Biochemist: This site mixes greasy side chains with charges and exposed backbone, so a binder has to cover hydrocarbon without stranding polar groups. The target is a polymerase nucleotidyl transferase domain-containing protein from the Bacteroidota/Chlorobiota group.

Target: MTKTDVIDRIRAHEADLRQLGLRSLMLFGSMARGTATPASDVDFLYEFEENEATLEHFLELKALLETLLGCSVDLVSNRYASPHFRRSIRGQLERVL

Starting 73-residue minibinder: MSREARRKLLEIADEVLKNLGKFKTEEELDAYLSRVFGDVKKEFGIDKKDEEYKRIVTLAKQFLFQHWAALNQ

Co-folded model of the target and the binder:
Amino acid sequence: MTKTDVIDRIRAHEADLRQLGLRSLMLFGSMARGTATPASDVDFLYEFEENEATLEHFLELKALLETLLGCSVDLVSNRYASPHFRRSIRGQLERVL
Amino acid sequence: MSREARRKLLEIADEVLKNLGKFKTEEELDAYLSRVFGDVKKEFGIDKKDEEYKRIVTLAKQFLFQHWAALNQ
Repeated sequence: MTKTDVIDRIRAHEADLRQLGLRSLMLFGSMARGTATPASDVDFLYEFEENEATLEHFLELKALLETLLGCSVDLVSNRYASPHFRRSIRGQLERVL
Repeated sequence: MSREARRKLLEIADEVLKNLGKFKTEEELDAYLSRVFGDVKKEFGIDKKDEEYKRIVTLAKQFLFQHWAALNQ
């Protein structure tokens, strides 16, 4: 599965994702860098709309993405990512939504 | 586990999210979450091997610690 496949599958379901209160989704990590293997998790930086961050929405977001992609997904909060973490992924972010 | 038990776990997590600032250390937050989620397990008779319970608790901690770390770091 390629980076383009990941992006296309997610964008095809944008309405469902927006209904969960998702504001933005950015791809990073091995998939974004083009170094992913079949065993790799797909890494996303996510952000919910104001007042939409709930555990239920987080659980639903993770489940939907894993269903769409057929693999494990790691979610890191864009709002709460540390400056150190942001520096570590600089240059590899790709906007999906 | 029952729909009511699931709802209670979600409600507790969202209440903790609104009050993250009262926790001063990671250990304090973890102990609180273990206690309040464990209370739900006891109240609803949830088997300790229940996979849905374990998944929700694991993901709730992941979600809450991400938010807590940003507020207290």

Structural biologist: The binder presents helices 1 and 3. Every structure and outcome here is computed, and none is measured.

Biochemist: In binder helix 3, F63 lies against target A53, T54, L55 and F58, while H67 and A70 touch target Y80. Quick check on F63K/H67A/A70R: gain, loss or wash?

Structural biologist: A large predicted loss, with no reliable docking. Adding two charges while removing two rings probably spoils the packing, but no single change can be blamed.

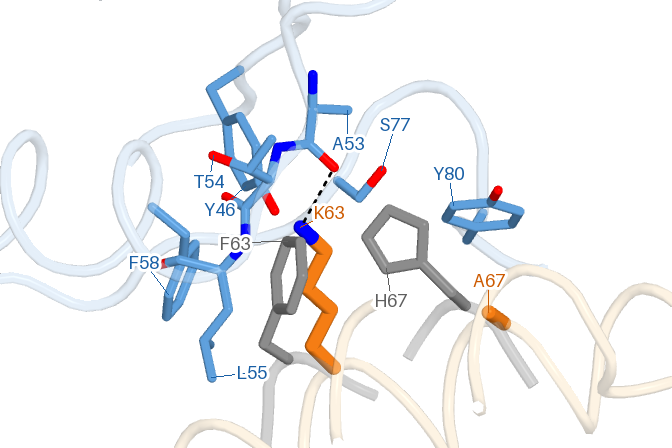
F63K and H67A near target L55, F58 and Y80, with old side chains gray, new ones orange and target residues blue. Dashes in these pictures mark polar contacts in a single prediction; some don't hold up in repeat predictions, and the text doesn't count them.

Biochemist: Binder A60, also in helix 3, rests on target L55. Any binding benefit from A60R?

Structural biologist: None. It's a major predicted liability, and the binder finds no convincing placement. A long, charged side chain probably cannot fit against that leucine.

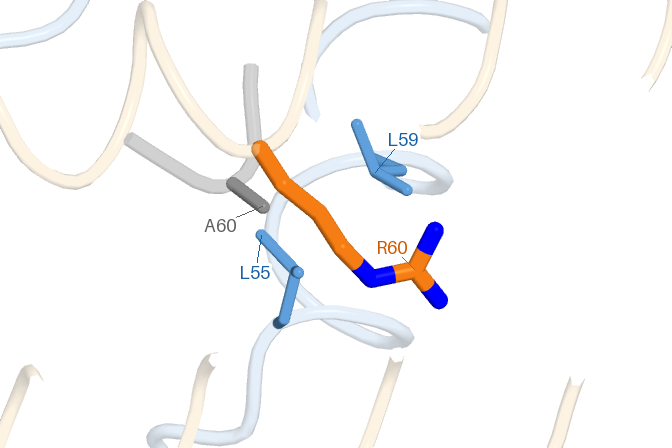
A60R beside target L55 and L59.

Biochemist: In binder helix 1, R6 forms a salt bridge with target E56. How does R6F affect recognition?

Structural biologist: Predicted recognition improves. The bridge goes, but F6 and binder I56 both now contact target L59. Covering that leucine seems worth more than the ion pair. This mutant becomes the running best.

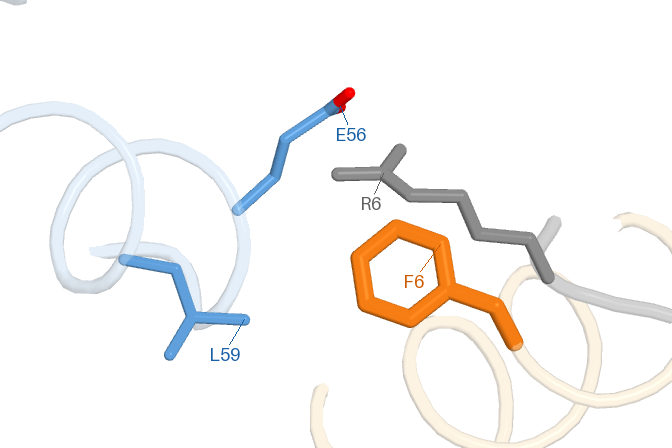
R6F with target E56 and L59.

Biochemist: Binder I46 sits in a loop, without lasting target contact. What's the outcome of I46V?

Structural biologist: A reduction in predicted binding. Valine makes no lasting contact either, so the interface doesn't explain it.

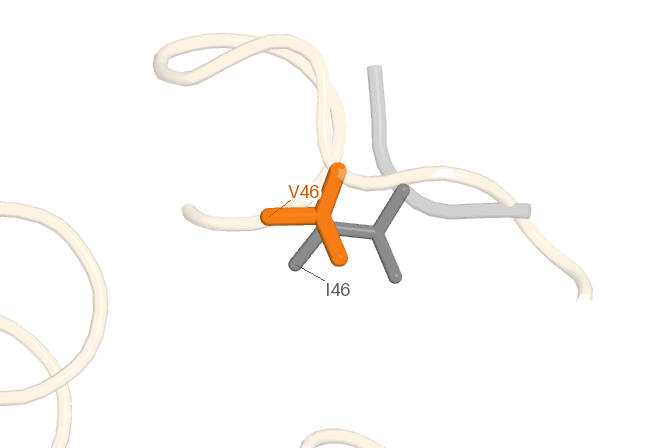
I46V, with no target residue close enough to draw.

Biochemist: Binder R55, in helix 3, pairs with target E66 in the starting design but has no stable partner in the running best. R55H: gain, loss or wash?

Structural biologist: A predicted loss. Histidine only grazes target K62. Shorter and mostly neutral, it may suit the nearby glutamate less well.

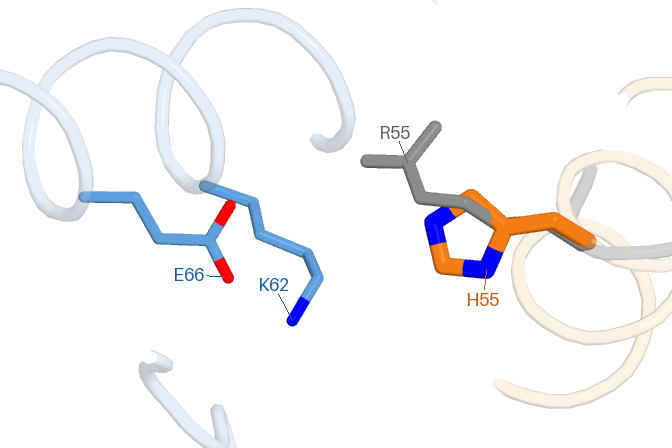
R55H near target K62 and E66.

Biochemist: Binder A70 leans on target Y80. Any benefit from A70K?

Structural biologist: None, and the predicted penalty is large. Lysine still touches Y80, so the contacts give no clear cause. Its charge may be unwelcome near target R79.

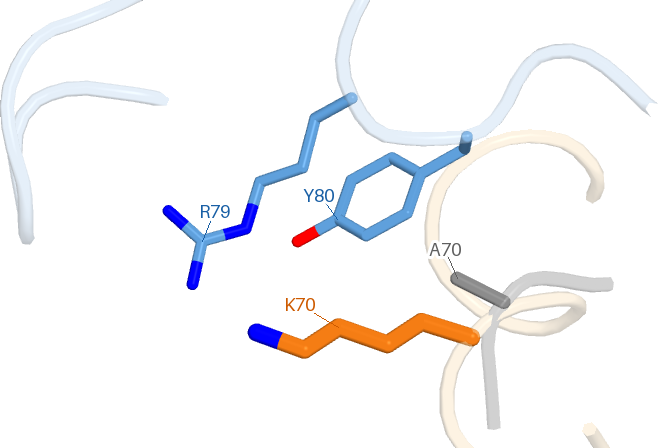
A70K with target R79 and Y80.

Biochemist: Back to the binder's unpartnered R55. What does R55E do to recognition?

Structural biologist: It suffers in the prediction. Glutamate finds no steady partner. Both replacements give up the positive charge, so attraction to target E66 may matter even without a persistent bridge.

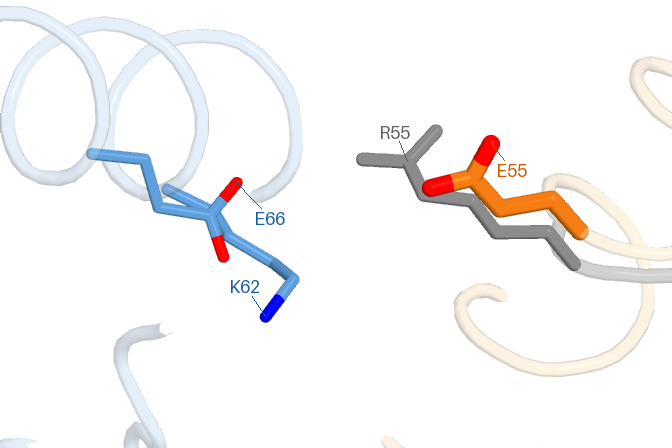
R55E near target K62 and E66.

Biochemist: Binder F63 nestles among target A53, T54, L55 and F58. What's the outcome of F63Y?

Structural biologist: A large predicted reduction. Tyrosine keeps those contacts and adds a hydrogen bond to the A53 backbone. Perhaps that bond cannot repay the cost of squeezing in a hydroxyl and stripping away its water.

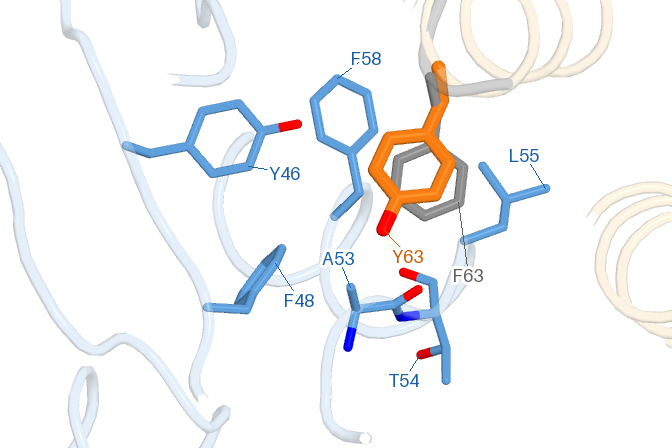
F63Y among target A53, T54, L55 and F58.

Biochemist: Binder L17, in helix 1, just brushes target A53. Gain, loss or wash for L17E?

Structural biologist: A heavy predicted loss. Glutamate merely skims target Y80, plausibly leaving a charge at the interface with nothing to balance it.

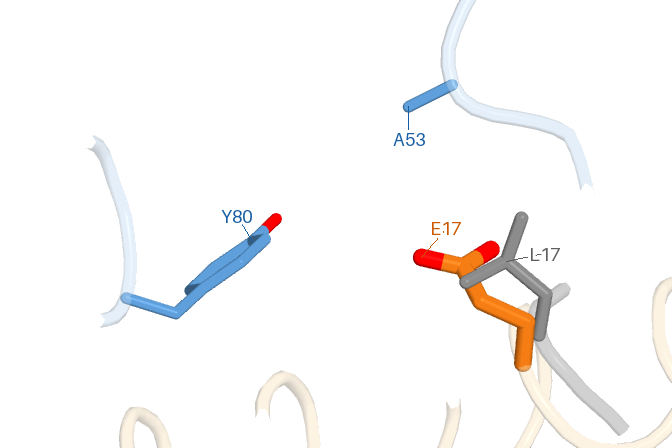
L17E near target A53 and Y80.

Biochemist: The binder's L59, in helix 3, meets the target's F58, L59 and K62. Does L59I bring any benefit?

Structural biologist: No, it's a predicted liability, although the partners are unchanged. Isoleucine branches next to the backbone, which may fit this helical position less well.

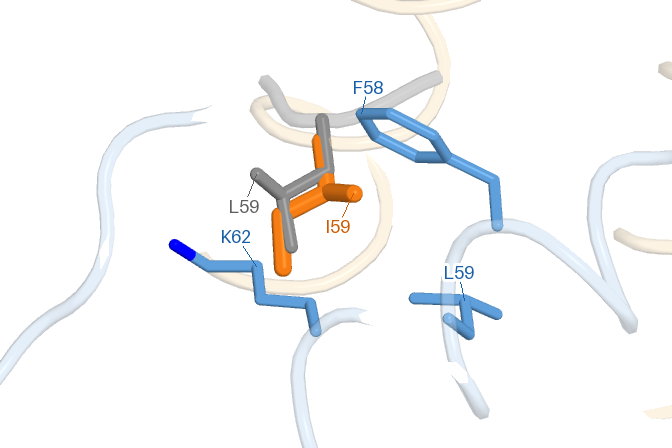
Binder L59I against target F58, L59 and K62.

Biochemist: Binder F6 covers target L59, and binder A70 touches target Y80. Binder Q66, in helix 3, contacts target V76 and S77, hydrogen bonding to Y46 and the S77 backbone. How does F6Y/Q66L/A70S affect recognition?

Structural biologist: Predicted recognition suffers badly. Y6 and S70 keep the same partners, while L66 loses the hydrogen bonds and settles against Y80. Those bonds are a plausible cause, but the changes aren't separated.

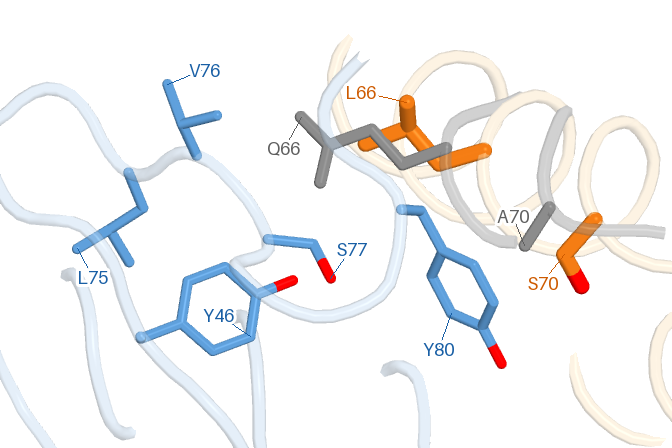
Q66L and A70S near target Y46, V76, S77 and Y80.

Biochemist: Again, binder A60 sits against target L55. What's the outcome of A60I?

Structural biologist: A steep predicted reduction, with no trustworthy binding arrangement. Since a greasy replacement fares as poorly as arginine, size looks like the problem.

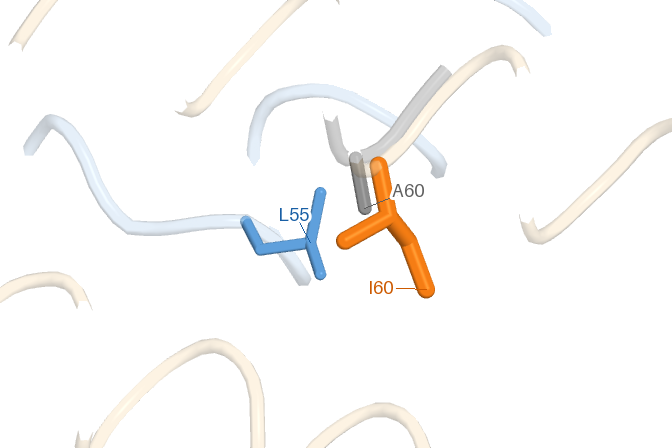
A60I beside target L55.

Biochemist: In binder helix 1, I12 has no regular target contact and L17 grazes target A53. Binder A70 rests on target Y80. I12V/L17Q/A70G: gain, loss or wash?

Structural biologist: A predicted gain. Q17 hydrogen bonds to the A53 backbone, V12 stays off the target, and G70 hardly reaches Y80. Binder D14 loses its hydrogen bond to the target's L55 backbone. Glutamine can donate a hydrogen bond where glutamate cannot, which may help, but the credit belongs to the set. All three carry forward in the running best.

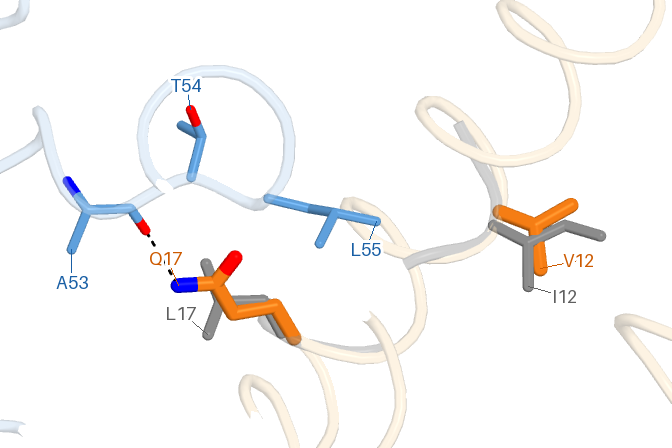
L17Q and I12V, with target A53, T54 and L55.

Biochemist: Binder H67 lies against target Y80. Any benefit from H67I?

Structural biologist: Yes, a predicted benefit. Isoleucine keeps that contact, probably offering the ring a better nonpolar surface. It joins the running best.

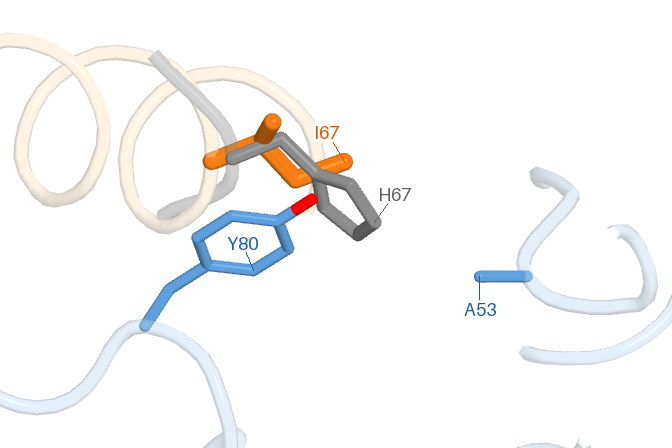
H67I with target A53 and Y80.

Biochemist: With binder I67 now on target Y80, what does I67F do to recognition?

Structural biologist: It suffers in the model. Phenylalanine still meets Y80, and binder Q66 adds contact with target S77. Shape may count here, since neither ring does as well as isoleucine.

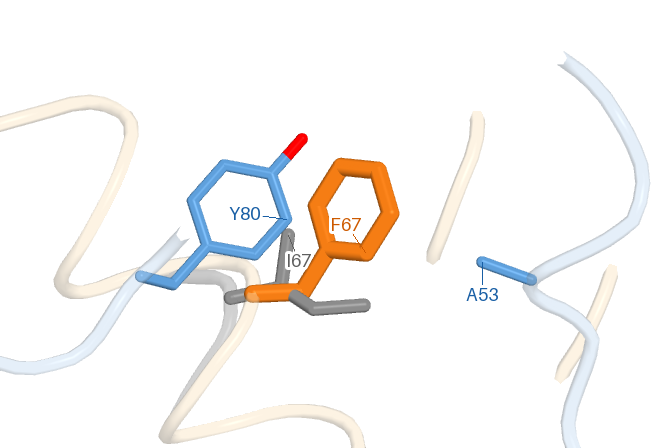
I67F with target A53 and Y80.

Biochemist: And the outcome of I67G, removing that side chain from target Y80?

Structural biologist: A predicted reduction. Glycine scarcely touches Y80, though binder Q66 again picks up target S77. Lost packing and a floppier helix could both contribute.

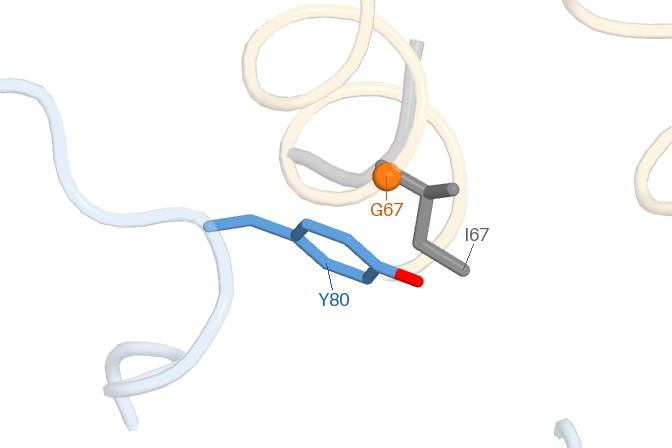
I67G beside target Y80.

Biochemist: Binder L59 currently touches target L59 and K62. Gain, loss or wash for L59E?

Structural biologist: A predicted wash. Glutamate keeps both contacts. Binder I56 leaves target L59, and binder R55 loses the bridge to target E66 that it makes in the running best. Glutamate's unbranched stem and the nearby lysine may compensate. Leucine stays.

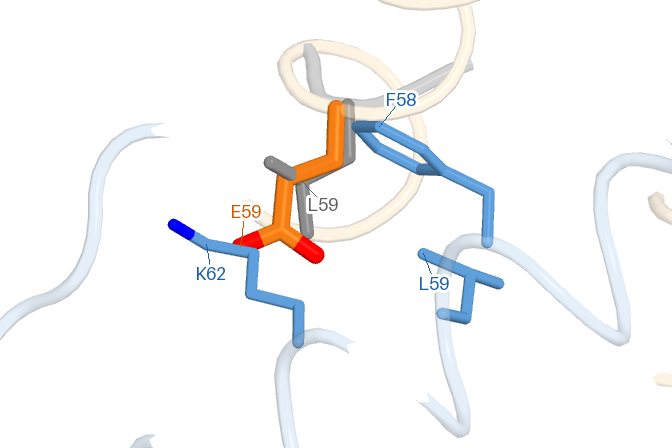
Binder L59E with target F58, L59 and K62.

Biochemist: Binder L10, in helix 1, contacts target L55 and E56. Binder F63 spans target A53, T54, L55 and F58. Binder Q66 touches target V76 and hydrogen bonds to the L75 and S77 backbone. Any benefit from L10Y/F63L/Q66R?

Structural biologist: None. It's a severe predicted liability. Y10 adds target L59, but L63 keeps only L55 and F58. R66 forms a salt bridge with target D74 and holds L75, leaving V76 and S77. Elsewhere, binder D14 and Q73 gain contacts, while F6 loses its packing and R55 its bridge. The new contacts may not repay the disrupted ones, though no change is isolated.

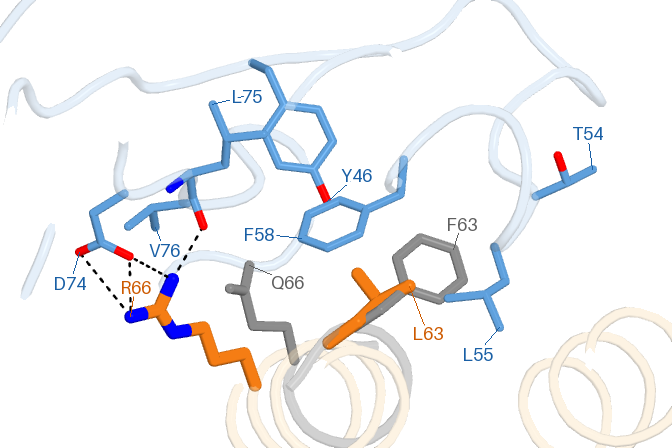
F63L and Q66R near target L55, F58, D74 and L75.

Biochemist: How does F63V alone affect recognition, given that ring's hold on target A53, T54, L55 and F58?

Structural biologist: Predicted recognition suffers greatly. Valine reaches only F58, probably leaving the pocket underfilled. Binder R55 loses its bridge, and binder Q66 loses its bond to target L75 while gaining packing on S77.

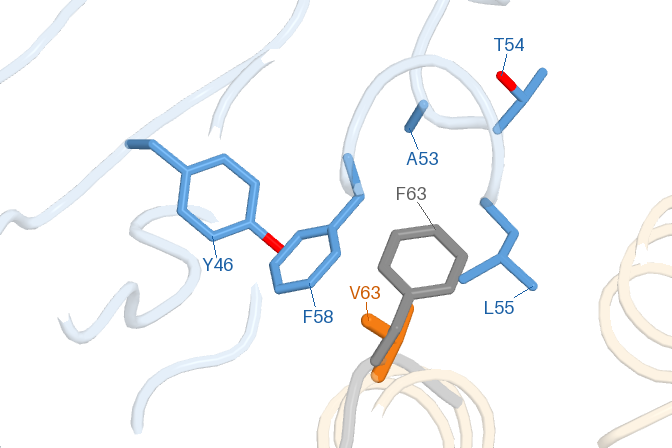
F63V among target A53, T54, L55 and F58.

Biochemist: Which design comes out best overall?

Structural biologist: R6F/I12V/L17Q/H67I/A70G, which is predicted to bind far better than the start, with a confidently modelled interface.

Final sequence: MSREAFRKLLEVADEVQKNLGKFKTEEELDAYLSRVFGDVKKEFGIDKKDEEYKRIVTLAKQFLFQIWAGLNQ

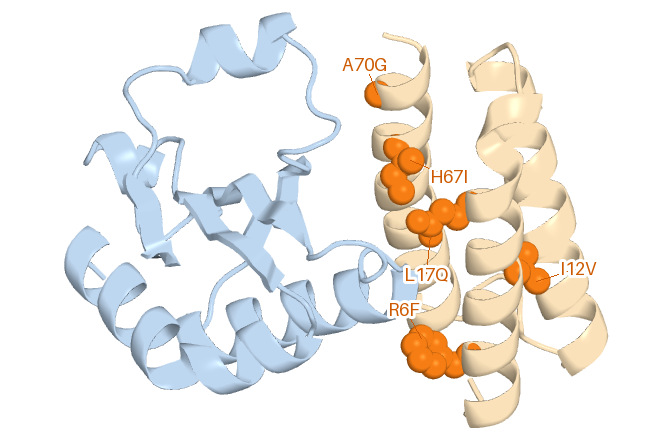
The final complex, with the target pale blue, the binder pale orange and side chains that differ from the start as orange spheres.

Biochemist: So what does this target want from a binder?

Structural biologist: The predictions favor a closely fitted nonpolar core. That means binder F63 against target L55 and F58, a small A60 beside target L55, and binder L10 and A13 on that same leucine. Binder F6 and I56 cover target L59, and aliphatic I67 meets target Y80.

Around the core, the favored design uses neutral amides to bond with target backbone: Q17 to A53, and Q62 and Q66 to the strand at L75, though none is tested alone. Binder position 55 prefers arginine, near target E66, and binder 59 takes leucine or glutamate better than isoleucine.

The predictions argue against bulk at binder position 60, a hydroxyl or a small side chain at 63, glutamate at 17, lysine at 70, phenylalanine or glycine at 67, and trimming I46 to valine. An extra hydrogen bond or salt bridge is no guarantee of better predicted binding.